The target was the alternate signal-mediated exported protein of the CPF_0494 family, from Eubacteriales.

Target sequence: MKYIPKRNFRYRVFLPLLALLALLGTGGTYAWKQWNLSVVNELKSHTTETEITEKFDQGSYTEATKTKEVSFKNTGSSSVFLRMSYEEYWTKQDGTEEIYLSNTVNNKDVAVKNWTGGFKPGSGSKDWWYGGDGWYYYTKVLASQGSTPKVLASVTFPDYLNPAYTDYQGADYTLYFKSEVVQLSDGPGTLNSAEVNADATSTLFGMKAAVDGQGNVTWSKPDTN

Starting minibinder sequence: MELLNERDEPAILTVIRGGEVEEYRGTVTIFEYEDWVMARSEDDRRRFAIPRFELKDGPTLAWAQEIDEDGMVDFSSPPVLLHIKRL

Computed backbone of the complex, before any changes:
Amino acid sequence: MKYIPKRNFRYRVFLPLLALLALLGTGGTYAWKQWNLSVVNELKSHTTETEITEKFDQGSYTEATKTKEVSFKNTGSSSVFLRMSYEEYWTKQDGTEEIYLSNTVNNKDVAVKNWTGGFKPGSGSKDWWYGGDGWYYYTKVLASQGSTPKVLASVTFPDYLNPAYTDYQGADYTLYFKSEVVQLSDGPGTLNSAEVNADATSTLFGMKAAVDGQGNVTWSKPDTN
Amino acid sequence: MELLNERDEPAILTVIRGGEVEEYRGTVTIFEYEDWVMARSEDDRRRFAIPRFELKDGPTLAWAQEIDEDGMVDFSSPPVLLHIKRL
Repeated sequence: MKYIPKRNFRYRVFLPLLALLALLGTGGTYAWKQWNLSVVNELKSHTTETEITEKFDQGSYTEATKTKEVSFKNTGSSSVFLRMSYEEYWTKQDGTEEIYLSNTVNNKDVAVKNWTGGFKPGSGSKDWWYGGDGWYYYTKVLASQGSTPKVLASVTFPDYLNPAYTDYQGADYTLYFKSEVVQLSDGPGTLNSAEVNADATSTLFGMKAAVDGQGNVTWSKPDTN
Repeated sequence: MELLNERDEPAILTVIRGGEVEEYRGTVTIFEYEDWVMARSEDDRRRFAIPRFELKDGPTLAWAQEIDEDGMVDFSSPPVLLHIKRL
């Protein structure tokens, strides 16, 4: 049944809105490409943008806590503002198909993340500002070759034989971190570095960065009014 | 005027947010000359945008922005982790 109405007819009004979104801030699409490309190139080769995968088949023993340390390194040549996010899921082979499972059963985590004292999911913490947008914003400028403090210390897996988690036997747990960066403007040739930085992070992250004289970053929503 | 040259490919979409997994049968729409692709459920109630360069020939795992009922990306909503298995 698909004459497929030229999908463009169905999306003609829709397309301008999505194109506008992609072009927000005049450099939106271009900045999105540069930003993602810079993060992918710099983070893939030299950072902790990683999947942490663990198989849940370690016998009938008690709970097992596995050391899983995570931090984020700036391998680029410039100081950056950094945000990160994480997601988690399970995968299991069912015949020839791979199925995905949630990390939650009856409102409890199956694999329990043991975060460090510098990071607390869902709220503000010492090292990270929670934007409410699913991203955590690092509260310091991250210098070239610098690393954030660790956000994760370990993951605790339940007793393999716990009947609440039978569906997870033989499954792999994955914890996926992603970080994204915006280059800091700090040169004396910049007319107003504070405005440039706030504008850049507002355009690229949707959040305004303000840097103090010691490299601390205060984050806020750019359009509170 | 050919505003878009596009193709739909059937796909299984796995949406991951806050550790919760939802699976949808749907499509990936690839727009010629656009820097993004759309993934949507077959009932057209879940729609996602990802950058085009994230879409791979094999399975794709990418952060995605959800498109709301008015056809707009909602930047105030958290992104999701989207797995796309092209069929």

All structures and binding effects described here were predicted by computation, and none was measured in the laboratory.

## Step 1: Positions 14 and 53

The paired substitutions p.Thr14Asn/p.Phe53Glu were predicted to stabilize the complex, and the variant became the current lead. In the binder's first strand, Asn14 lay against target Tyr100 as threonine had, while loop position 53 had no lasting contact with the target before or after. The binder shifted, however, and its Arg25 gained a salt bridge to target Glu97. That charge pair may have contributed, but the benefit could not be assigned to either substitution alone.

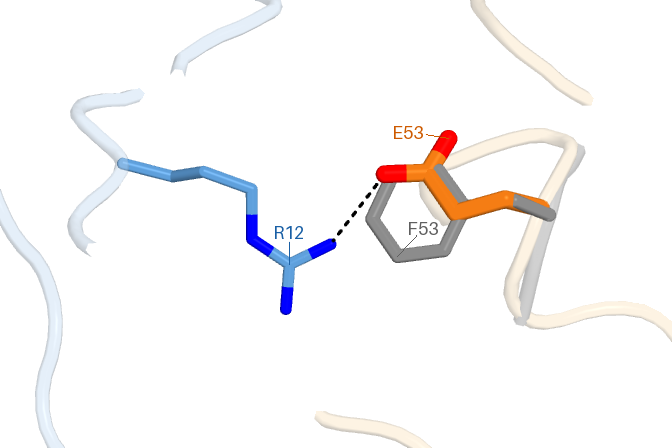
The p.Phe53Glu site and target Arg12, with the earlier binder superimposed on the new pose, the old side chain in gray, the new in orange and the target residue in blue. Throughout, dashed lines are the polar contacts of just the one model drawn; the description keeps to bonds found in a majority of the models.

## Step 2: Positions 34 and 81

Relative to the current lead, p.Glu34Arg/p.Leu81Glu was predicted to destabilize the complex severely and was discarded. Binder Glu34 had made no persistent contact, whereas Leu81, in the sixth strand, had rested against target Glu87, Tyr89 and Tyr176. The variant could not be placed reliably on the target. Plausibly, a carboxylate was poorly tolerated between aromatic rings and another acid, although an effect of Arg34 could not be excluded.

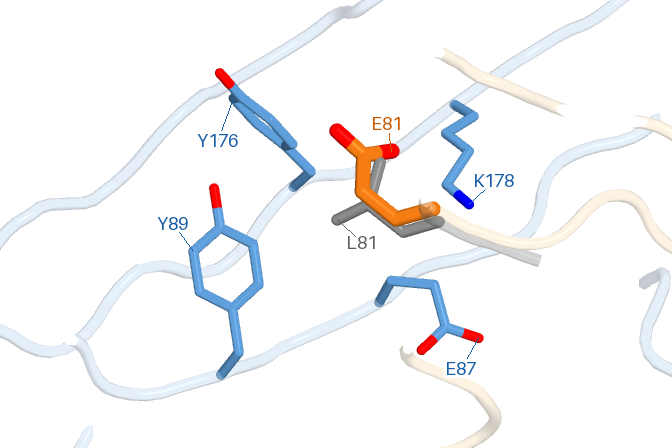
The p.Leu81Glu site with target Glu87, Tyr89, Tyr176 and Lys178.

## Step 3: Position 81

On its own, p.Leu81Phe was predicted to destabilize the complex, so leucine was retained. Phenylalanine met the same target residues, Glu87, Tyr89 and Tyr176, but the binder moved. Hydrophobicity alone thus seemed insufficient, and the larger, flat ring probably fitted less well than the branched side chain.

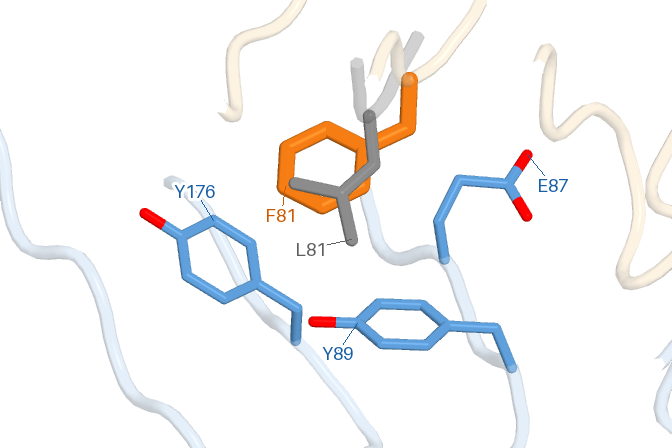
The p.Leu81Phe substitution with target Glu87, Tyr89 and Tyr176.

## Step 4: Position 65

The substitution p.Gln65Ser was predicted to stabilize the complex and was incorporated into the current lead. Neither glutamine nor serine at this fifth-strand position engaged the target consistently. The pose changed, but direct contacts did not explain the gain.

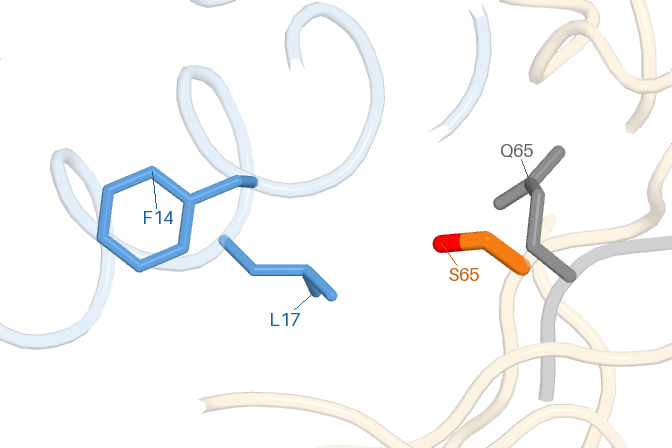
The p.Gln65Ser site with target Phe14 and Leu17.

## Step 5: Position 73

Predicted stability was essentially unchanged by p.Val73Ile, and the current lead stood. Despite some movement of the binder, this loop residue had no regular partner on the target in either form, consistent with an extra methylene group mattering little.

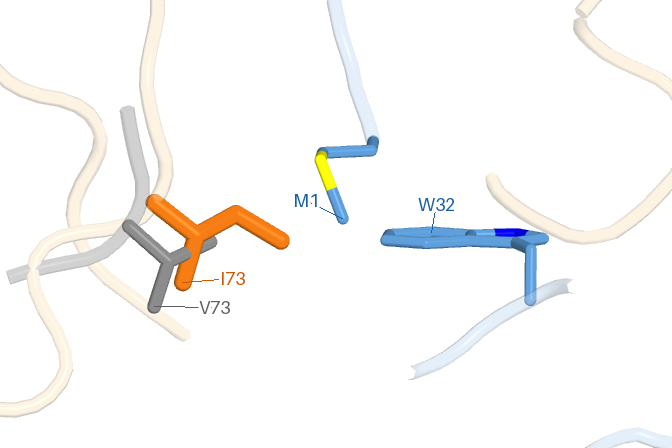
The p.Val73Ile site with target Met1 and Trp32, the earlier binder overlaid on the new pose.

## Step 6: Positions 35 and 70

The combination p.Asp35Asn/p.Asp70Pro was predicted neither to stabilize nor to destabilize the complex appreciably, and was not adopted. It removed two negative charges from binder loops and altered the pose, but neither position held a sustained target contact before or after.

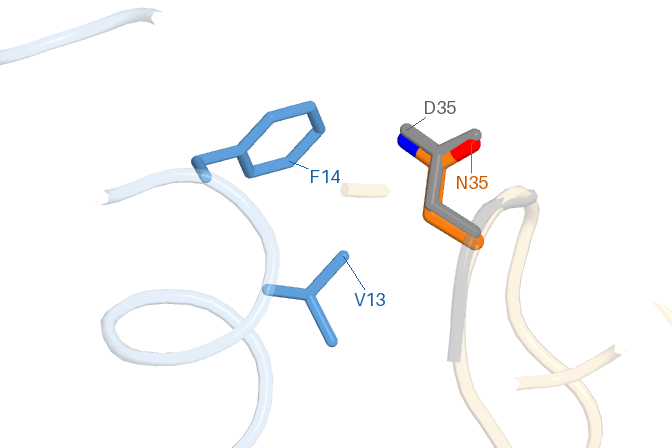
The p.Asp35Asn site with target Val13 and Phe14.

## Step 7: Positions 70 and 83

Destabilization was predicted for p.Asp70Glu/p.His83Phe, which was set aside. Unlike the shorter aspartate, binder Glu70 engaged target Arg12, through a salt bridge and a backbone hydrogen bond. In the sixth strand, Phe83 lay against target Tyr100 as histidine had. Losing the polar imidazole may have outweighed the new charge pair, but the two effects were not separated.

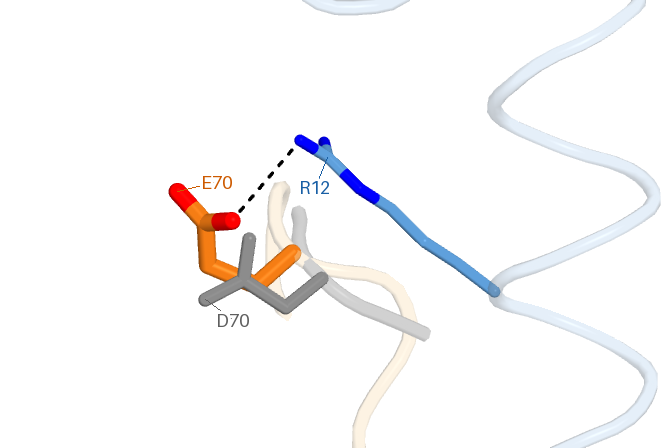
The p.Asp70Glu substitution with target Arg12, the earlier binder superimposed on the new pose.

## Step 8: Positions 44 and 81

Together, p.Asp44Trp/p.Leu81Met were predicted to destabilize the complex, and neither was kept. Binder loop position 44 remained without a stable contact. Met81 still met target Glu87 and Tyr176 but no longer Tyr89, while in the shifted pose binder Lys85 gained a hydrogen bond to the backbone of target Thr96. The lost packing again suggested that leucine's shape suited this site, although Trp44 may also have played a part.

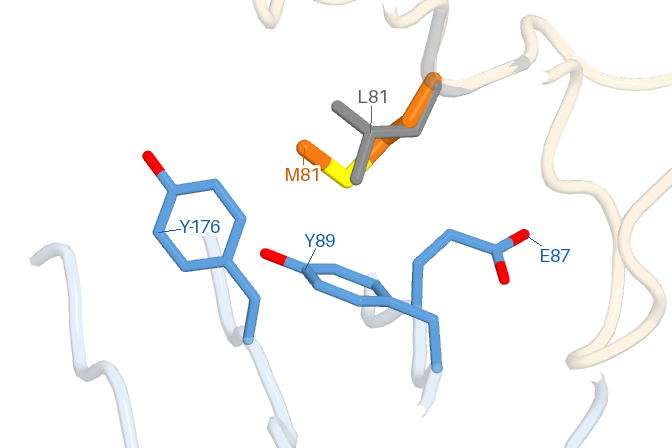
The p.Leu81Met site with target Glu87, Tyr89 and Tyr176, the earlier binder overlaid on the new pose.

## Step 9: Positions 14 and 17

The first-strand pair p.Asn14Leu/p.Arg17Asn was predicted to destabilize the complex and was rejected. Locally little changed: Leu14 stayed against target Tyr100, and position 17 still only grazed target Glu87. Elsewhere, binder Pro59 gained contact with target Tyr89 and Tyr100, and binder Leu61 with target Lys178, while binder Ile16 and Trp63 parted from target Glu87 and Tyr86, respectively. The new packing apparently did not compensate for what was lost.

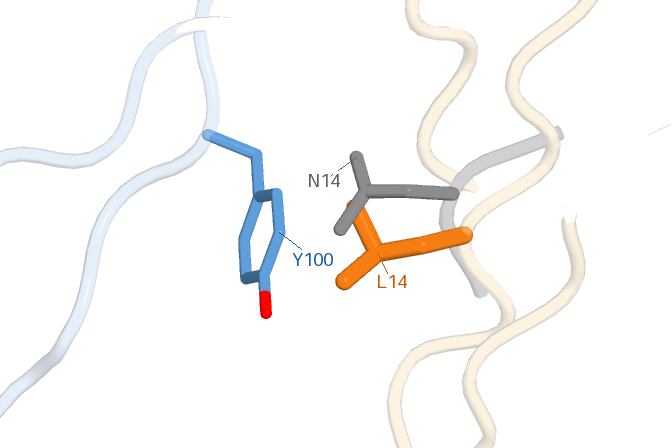
The p.Asn14Leu substitution with target Tyr100, the earlier binder superimposed on the new pose.

## Step 10: Positions 75 and 85

A large destabilization was predicted for p.Phe75Asn/p.Lys85Leu, leaving the current lead in place. Binder Phe75 had packed from its loop against target Pro16, whereas Asn75 merely brushed target Arg83, Thr203 and Phe205 in an altered pose. In the sixth strand, position 85 exchanged marginal contacts with target Thr96 and Glu97 for one with Glu98. Either lost hydrophobic packing or the removal of a positive charge near acidic residues could have been responsible.

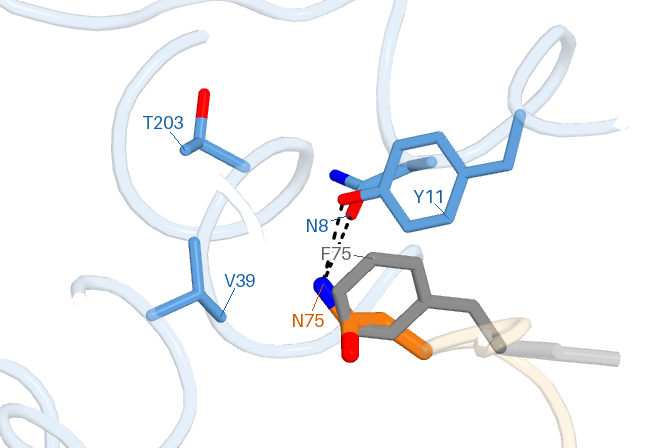
The p.Phe75Asn site with target Asn8, Tyr11, Val39 and Thr203, the earlier binder overlaid on the new pose.

## Step 11: Positions 49 and 59

Introducing p.Ala49Val/p.Pro59Glu was predicted to destabilize the complex, and the pair was dropped. Neither binder position had contacted the target consistently, and Val49, in the fourth strand, still did not. In its loop, Glu59 brought a negative charge close to target Glu98, although the accompanying shift relieved a similar approach between binder Glu23 and target Glu97. The new repulsion and the loss of proline's rigidity were both possible causes.

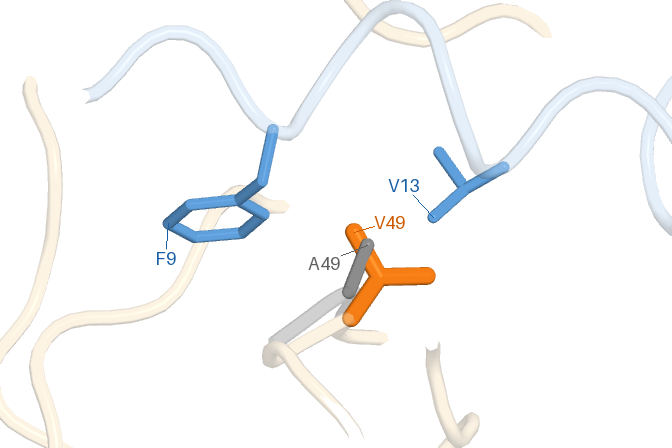
The p.Ala49Val site with target Phe9 and Val13, the earlier binder superimposed on the new pose.

## Step 12: Positions 2 and 19

The loop substitutions p.Glu2Trp/p.Gly19Arg were predicted to destabilize the complex and were not retained. Binder position 2 had no lasting contact in either form. Arg19 kept the backbone hydrogen bond to target Glu87 and formed salt bridges with target Glu88 and Asp109, but it approached target Lys113 and lost glycine's main-chain bond to target Asn103. As the binder moved, its Pro79 reached target Ser85, while its Trp63 and Leu81 lost contact with target Tyr86 and Glu87, respectively. Glycine probably permitted a close backbone fit worth more than the added salt bridges.

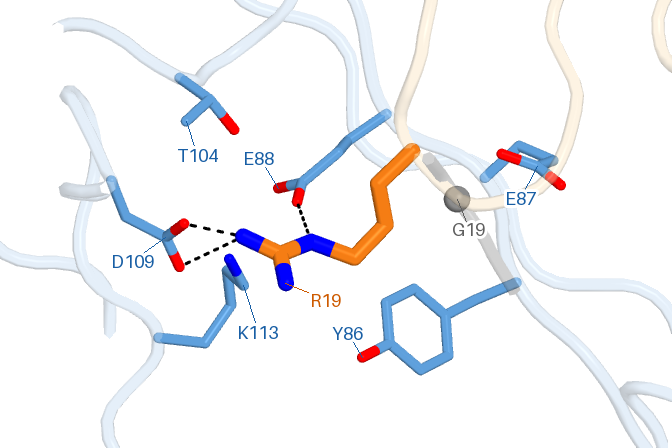
The p.Gly19Arg substitution with target Tyr86, Glu87, Glu88, Thr104, Asp109 and Lys113.

## Step 13: Positions 76 and 85

The variant p.Ser76Asp/p.Lys85Tyr was predicted to destabilize the complex strongly and went no further. Like serine, Asp76 only skimmed target Asp133, and Tyr85 lightly touched target Thr96, Glu97 and Glu98. In the shifted pose, binder Trp36 met target Trp32 and binder Glu23 moved away from target Glu97. These contacts hardly explained so large an effect, though both substitutions made the binder more negative near acidic target residues. As in step 10, Lys85 had been replaced, which suggested, without proving, that its charge mattered.

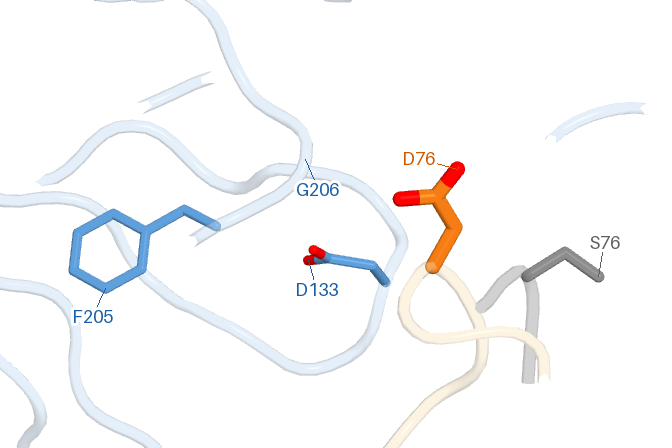
The p.Ser76Asp site with target Asp133, Phe205 and Gly206, the earlier binder overlaid on the new pose.

## Step 14: Positions 63 and 77

With p.Trp63Val/p.Ser77Trp, the complex was predicted to be destabilized, so the current lead was kept. From the fifth strand, binder Trp63 had covered target Tyr86, Glu87, Tyr176 and Lys178, of which valine reached only Lys178. Binder loop position 77 remained in glancing contact with target Asp133. Loss of the broad indole surface was the likelier cause.

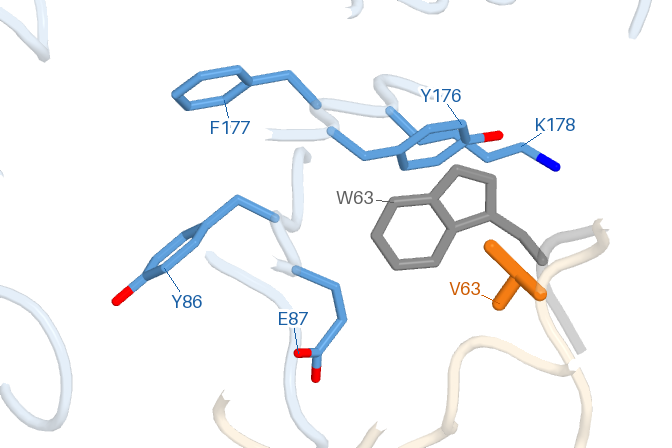
The p.Trp63Val substitution with target Tyr86, Glu87, Tyr176, Phe177 and Lys178.

## Step 15: Positions 20 and 75

The pair p.Glu20Arg/p.Phe75Pro was predicted to stabilize the complex and entered the current lead. In the second strand, Arg20 rested against target Thr104, replacing glutamate's hydrogen bonds to target Ser102 and Thr104. Position 75 left target Pro16, and the proline settled against target Phe205 and Gly206, with a backbone hydrogen bond to target Arg83. Its binder neighbors followed: Ser76 formed a main-chain hydrogen bond with target Phe205 and touched Gly206, and the Ser77 backbone bonded to target Trp135. Proline may have held the loop in a shape suited to these interactions, although its contribution was not isolated from that of Arg20.

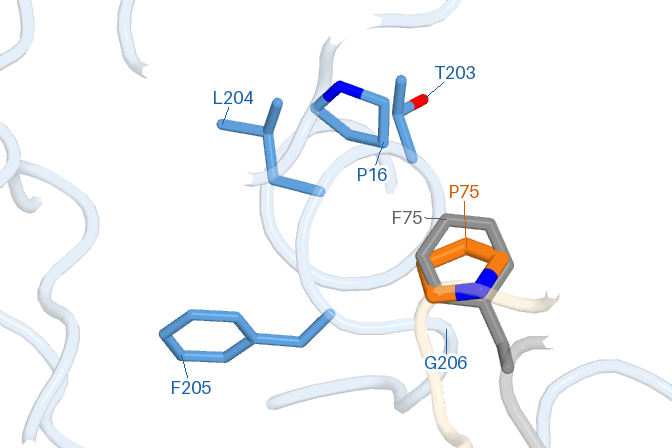
The p.Phe75Pro site with target Pro16, Thr203, Leu204, Phe205 and Gly206.

## Step 16: Position 17

The single substitution p.Arg17Ala was predicted to destabilize the complex and was not carried forward. The pose changed, but both residues made only faint contact with target Glu87, so packing offered little explanation. Arginine may have provided longer-range attraction to the acidic surface, which would also fit the result with asparagine in step 9.

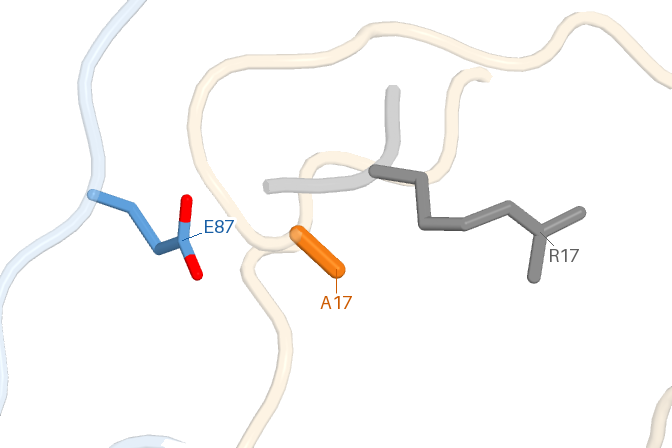
The p.Arg17Ala substitution with target Glu87.

## The resulting design and the target's preferences

The best design was that of step 15, carrying p.Thr14Asn/p.Glu20Arg/p.Phe53Glu/p.Gln65Ser/p.Phe75Pro. It was predicted to form a far more stable complex than the starting binder, and its interface was modelled with confidence.

Final minibinder sequence: MELLNERDEPAILNVIRGGRVEEYRGTVTIFEYEDWVMARSEDDRRRFAIPREELKDGPTLAWASEIDEDGMVDPSSPPVLLHIKRL

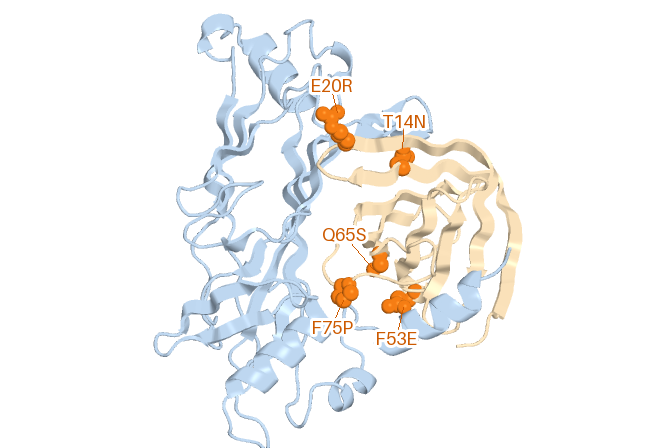
The whole final complex, with the target in pale blue, the binder in pale orange and the side chains that differ from the start as orange spheres.

Overall, the predictions favored a binder that covered the target's tyrosine-rich strands with well-fitted side chains. These were a large aromatic at binder position 63, leucine rather than phenylalanine, methionine or glutamate at 81, and the aliphatic Ile16, Val21 and Leu61, which were never varied. Around target Tyr100, the preferred designs had the polar Asn14 and His83. Backbone hydrogen bonds flanked this core, from binder Gly18 and Gly19 and from the proline-rich loop at 75 to 79, which lay along target Trp135, Phe205 and Gly206.

The predictions also favored positive binder residues near target Glu87 and Glu97, namely Arg17, Arg25 and probably Lys85. They argued against adding acids beside the target's acidic residues, shrinking binder Trp63 or enlarging binder Gly19, even for new salt bridges, although much of that evidence came from paired substitutions.